Interviewer: What surface does this 71-residue minibinder cover on its target, the ethyl tert-butyl ether degradation protein EthD from Pseudomonadota?

Designer: It spans two helical stretches and the loop following the first. That loop offers a hydrophobic proline and leucine, with charged and polar residues around them. All structures and outcomes here are computed, not measured.

Interviewer: The target sequence is: MLKQIVLLKRRPGMTMEEFKDYYENVHSKLGEKYMPLARRYFRRYVCPEPNPITRQVEELDFDVVMEIWWDSREDFESTMESIGSGEIHRLFVEDEKKIFDRHSNRVFTVEEKESVMDRSWEGC

The starting binder, our first reference, is: QTLGQRFAPFDIDDIKEVARQHGVPGYKEMNSTNAVHGILVVAKEKGKSYDEIQRLKSEVLDKLAEIYGNQ

Each trial mutates the reference, the best binder so far. What does Q54→D do?

Designer: It is predicted to impair binding severely. Q54, on helix 4, hydrogen-bonds to target D75. Aspartate instead puts a negative charge beside target D71 and D75, so repulsion is the likely cause.

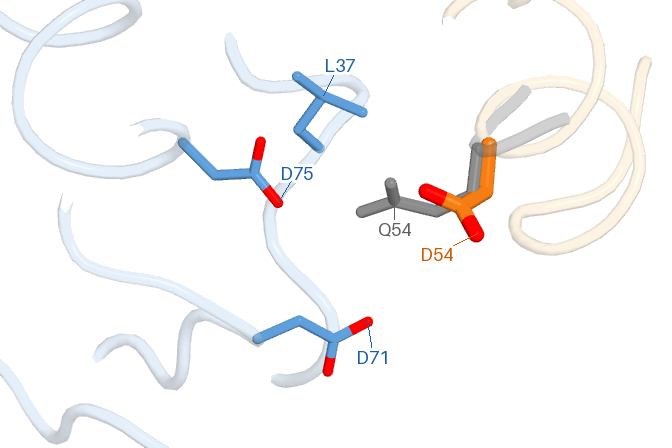
Q54→D near target L37, D71 and D75, with the old side chain gray, the new one orange and target residues blue. In every panel, a dashed line is a polar contact in that particular model; only those that persist from model to model count as bonds in the text.

Interviewer: What about L40→N + Y50→R + K57→V?

Designer: That ranks far lower, and the binder cannot be placed reliably. All three original residues touch target L37. L40 also covers target P36, while Y50 hydrogen-bonds to target D71 and K57 pairs with target D75. Losing so much plausibly undoes the interface, though no single mutation can be blamed.

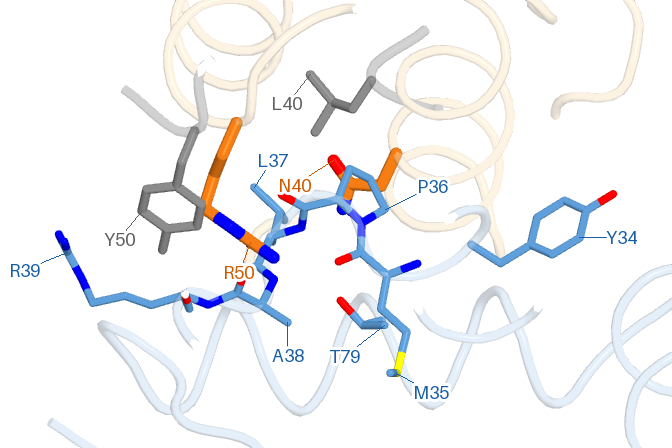
Y50→R and L40→N overlaid on the earlier design's pose, near target P36, L37 and R39.

Interviewer: And N34→S + H37→M, on helix 3?

Designer: The pair is predicted to improve binding and becomes the reference. H37 hydrogen-bonds to the target's Y34 backbone, whereas methionine nestles against target P36, L37, T79 and S82, a partly hydrophobic patch that may suit a flexible, nonpolar chain. Serine gives up N34's hydrogen bond to target S82, and the binder's N-terminus gains contacts with target E77, S78 and E81. The mutations' separate shares are unknown.

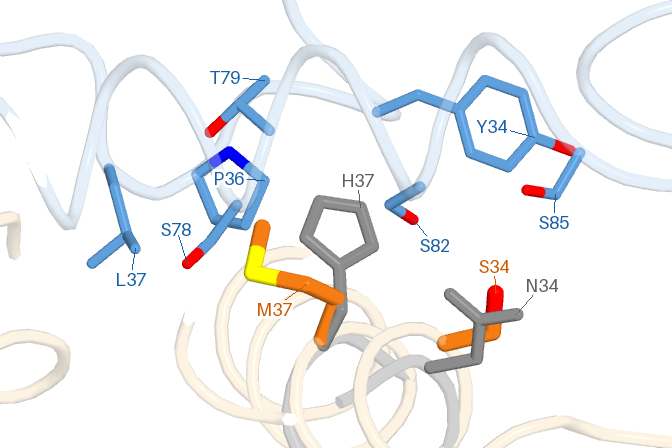
H37→M and N34→S near target Y34, P36, L37, T79 and S82.

Interviewer: How does G69→K fare?

Designer: Predicted affinity increases, so it is carried forward. Neither residue makes lasting contact with the target, so the interface offers no explanation. Lysine may simply favor helix 4 more than glycine does.

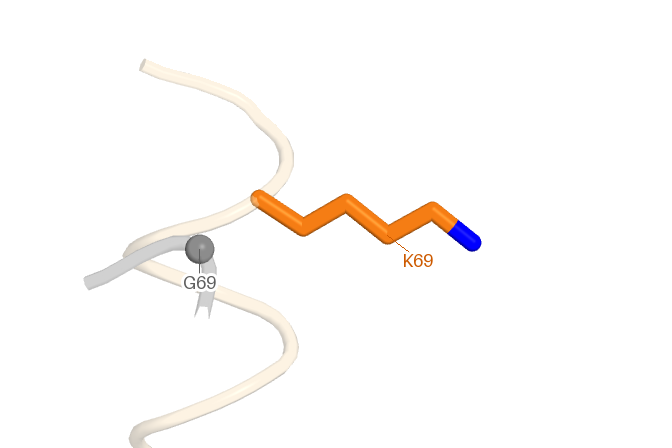
G69→K, with no target residue close enough to draw.

Interviewer: What happens with R6→Q + F7→L + S34→N?

Designer: This ranks higher and becomes the reference. The restored asparagine hydrogen-bonds to target S82 and S85, which serine only grazes. On helix 1, glutamine gives up R6's salt bridge to target E74, and position 7 stays clear of the target. Asparagine's longer reach could explain the gain, but it is not tested alone.

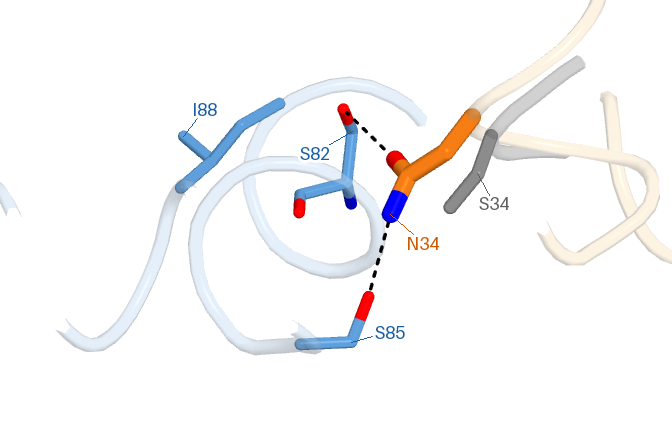
S34→N beside target S82, S85 and I88.

Interviewer: What does M37→K do?

Designer: It is predicted to destabilize the complex greatly, leaving no trustworthy binding arrangement. Methionine lies against target L37, T79 and S82. Lysine has similar length, but its charge is probably costly to bury there.

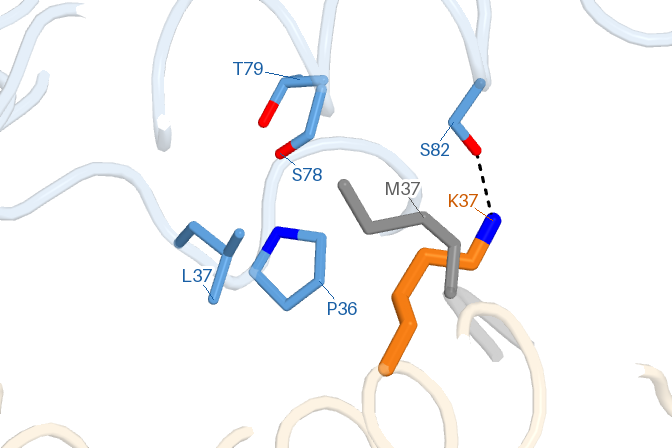
M37→K among target P36, L37, S78, T79 and S82.

Interviewer: And E45→P?

Designer: Predicted affinity decreases. E45's salt bridge to target K33 disappears, and proline makes no steady contact in its place. It may also distort helix 3.

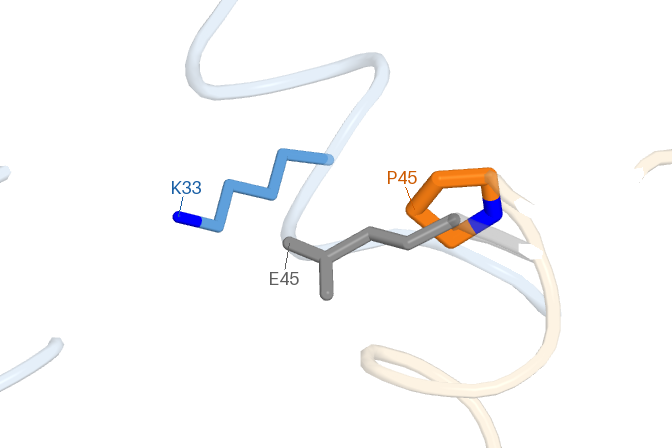
E45→P beside target K33.

Interviewer: What about E45→I?

Designer: It also ranks lower. Isoleucine touches target K33 but cannot pair with its charge, and binder K44 loses its hydrogen bond to the target's E32 backbone. Since both replacements fall short, the negative charge seems to matter.

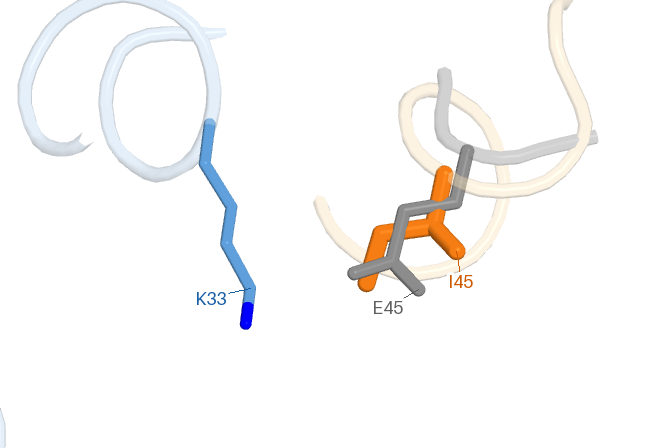
E45→I beside target K33.

Interviewer: How does I53→V fare?

Designer: The ranking is about the same, so the reference stays. Both side chains reach from helix 4 to target P36, and the extra carbon appears dispensable.

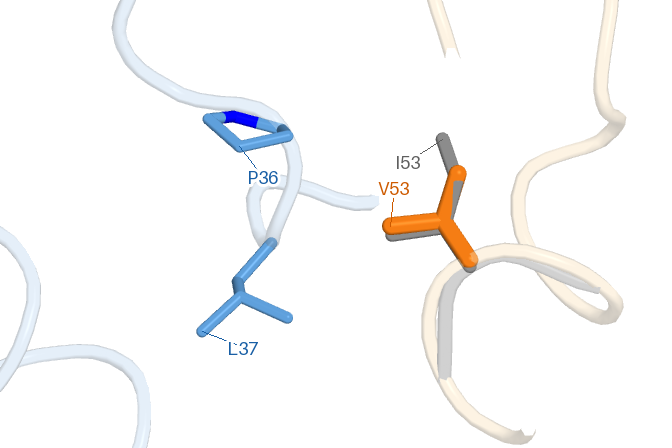
I53→V near target P36 and L37.

Interviewer: What about N31→S + T33→R + Y50→W?

Designer: Together they are predicted to diminish binding sharply. Position 31 loses only a faint contact with target S85. Arginine, where threonine rests against target S82, adds a salt bridge to target E81 and a hydrogen bond to S85. Tryptophan keeps Y50's hydrogen bond to the target's L37 backbone, but loses the one to D71 and the packing against L37 and A38. Blame is uncertain, but new polar contacts evidently do not guarantee a better prediction.

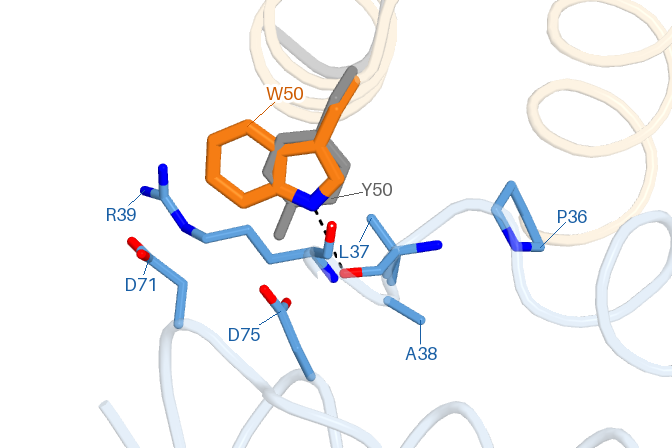
Y50→W near target L37, A38, R39 and D71.

Interviewer: And M37→F + K63→R + Y68→H?

Designer: Predicted affinity hardly moves. Phenylalanine keeps methionine's partners and adds target P36 and S78, while binder N34 loses its packing against target S82. Positions 63 and 68 lie off the interface. The patch seems able to accept an aromatic ring.

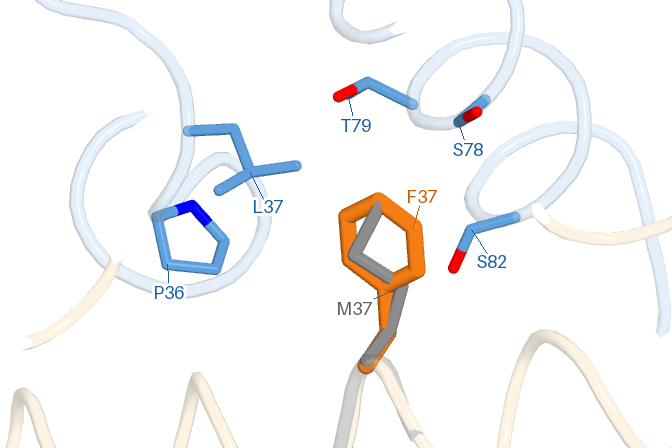
M37→F among target P36, L37, S78, T79 and S82.

Interviewer: What does L3→M do?

Designer: It ranks about level with the reference. Position 3 hydrogen-bonds to target S78 through its backbone, which methionine does equally well.

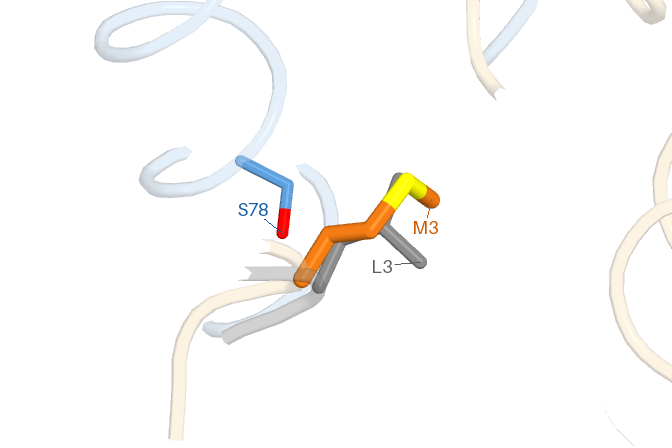
L3→M beside target S78.

Interviewer: And L3→A + K44→R?

Designer: These are predicted to impair binding. Alanine touches target S78 but loses the backbone hydrogen bond. Arginine keeps K44's bond to the target's E32 backbone, yet shifts from P36 to K33. Binder Y50 also loses its bond to the target's L37 backbone. Either mutation could be responsible.

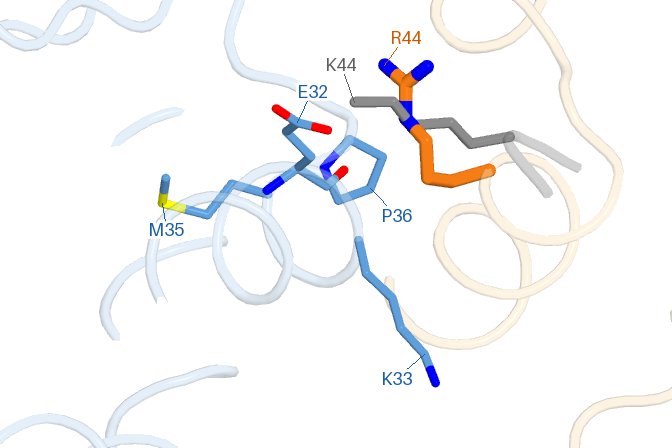
K44→R near target E32, K33, M35 and P36.

Interviewer: What happens with N34→L + K44→R + K57→R?

Designer: Predicted affinity decreases steeply. Leucine still touches target S82, but its side chain cannot hydrogen-bond to S82 or S85. R44 leans on target K33, losing both E32 and P36. R57 preserves lysine's contacts with target L37 and D75, so the other two mutations are likelier culprits.

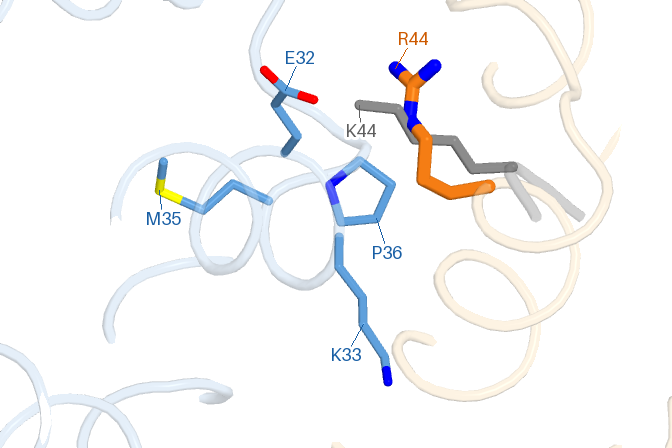
K44→R beside target E32, K33, M35 and P36.

Interviewer: What about D11→S + M37→F + N70→A?

Designer: The ranking is essentially unchanged. Positions 11 and 70 have no steady target partners, and phenylalanine again extends methionine's contacts to target P36 and S78. That supports reading the ring as tolerated, with no evident advantage.

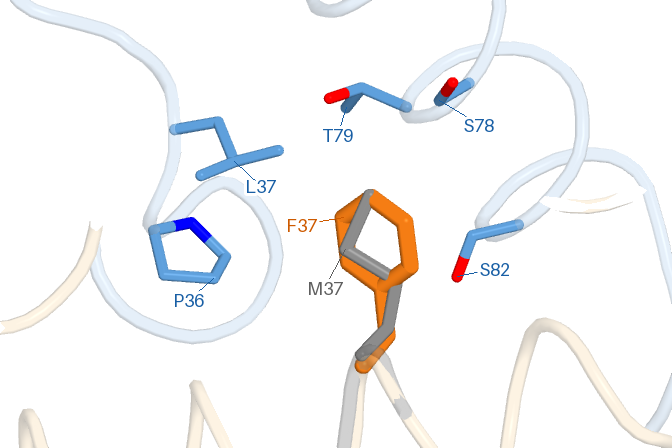
M37→F near target P36, L37, S78, T79 and S82.

Interviewer: And L40→Y?

Designer: Predicted binding stays much the same. Tyrosine covers target P36 and L37 as leucine does, although binder I53 loses touch with P36. There appears to be room for a larger side chain.

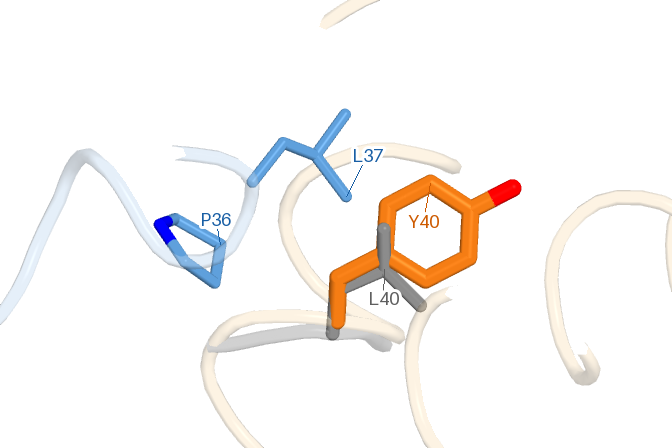
L40→Y against target P36 and L37.

Interviewer: How does V41→I + K44→R + Y50→W fare?

Designer: It is predicted to destabilize the complex. Isoleucine retains valine's contacts with target K33, Y34 and P36, but arginine only brushes target E32 and P36. Tryptophan hydrogen-bonds to the target's L37 and A38 backbone, yet again loses the bond to D71. Every variant with R44 or W50 ranks lower, which is suggestive, though neither appears alone.

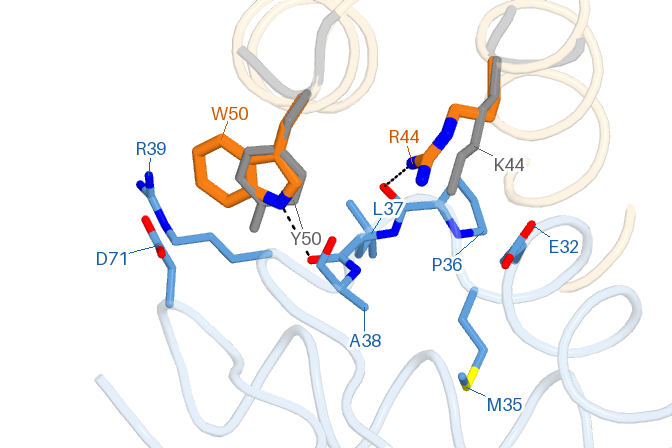
Y50→W and K44→R near target E32, P36, L37, A38 and D71.

Interviewer: What does Q1→N do?

Designer: Predicted affinity shows no real change. Either amide only skims target E74, so this terminal position probably contributes little.

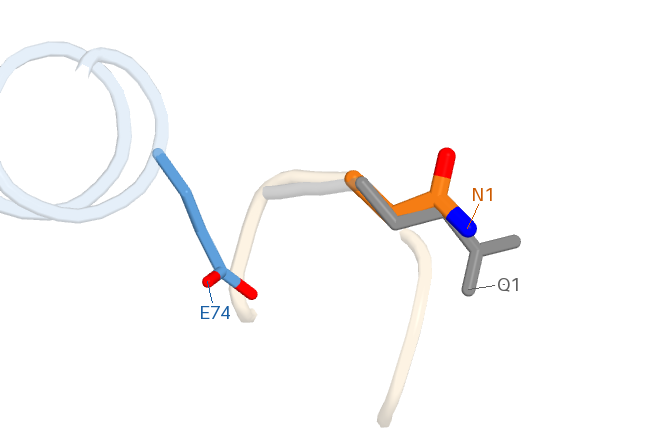
Q1→N near target E74.

Interviewer: And D51→E?

Designer: It ranks about the same. Both acids form a salt bridge from helix 4 to target R39, so the added length seems immaterial.

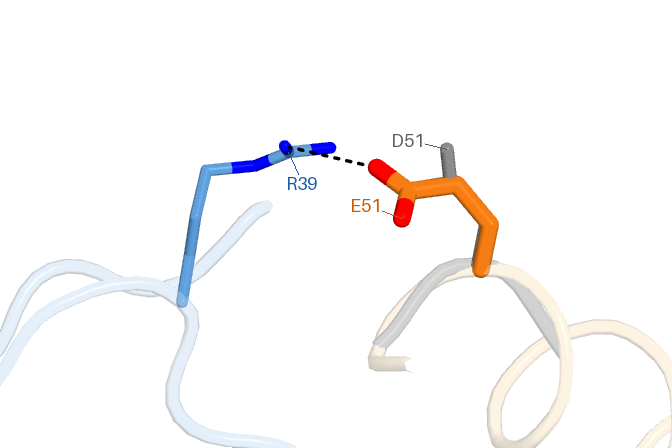
D51→E beside target R39.

Interviewer: Which design is best overall?

Designer: The reference from the fifth trial, which ranks far higher than the start and has a confidently predicted interface. With N34 restored, its net mutations are R6→Q + F7→L + H37→M + G69→K.

Its sequence is: QTLGQQLAPFDIDDIKEVARQHGVPGYKEMNSTNAVMGILVVAKEKGKSYDEIQRLKSEVLDKLAEIYKNQ

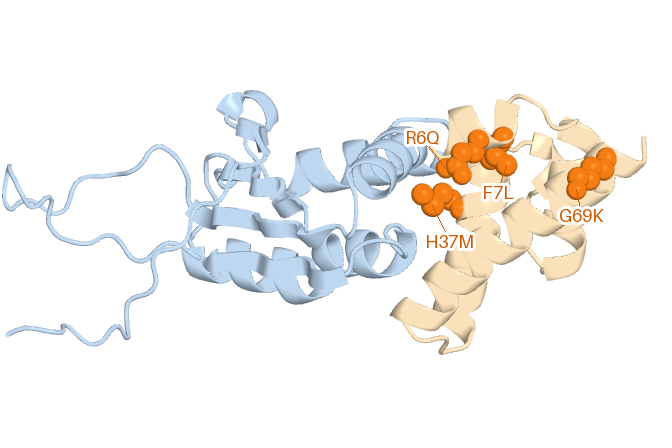
The final complex, with the target pale blue, the binder pale orange and side chains that differ from the start as orange spheres.

Interviewer: What does this target want from a binder?

Designer: The predictions favor hydrophobic cover around target P36 and L37, supplied by helices 3 and 4. Binder position 37 takes methionine or apparently phenylalanine, 40 takes leucine or tyrosine, and 53 takes isoleucine or valine, with V41 alongside.

Around that core, they favor matched polar partners: an acid at binder 45 for target K33, an acid at 51 for target R39, and Q54 with a basic residue at 57 for target D75. Evidence from combined mutations also supports keeping binder N34 for target S82 and S85, K44 for the target's E32 backbone, and Y50 for target L37 and D71.

They disfavor lysine at binder 37, aspartate at 54 beside the target's acids, and removing the charge at 45. Arginine at 44 and tryptophan at 50 are also best avoided, on less direct evidence.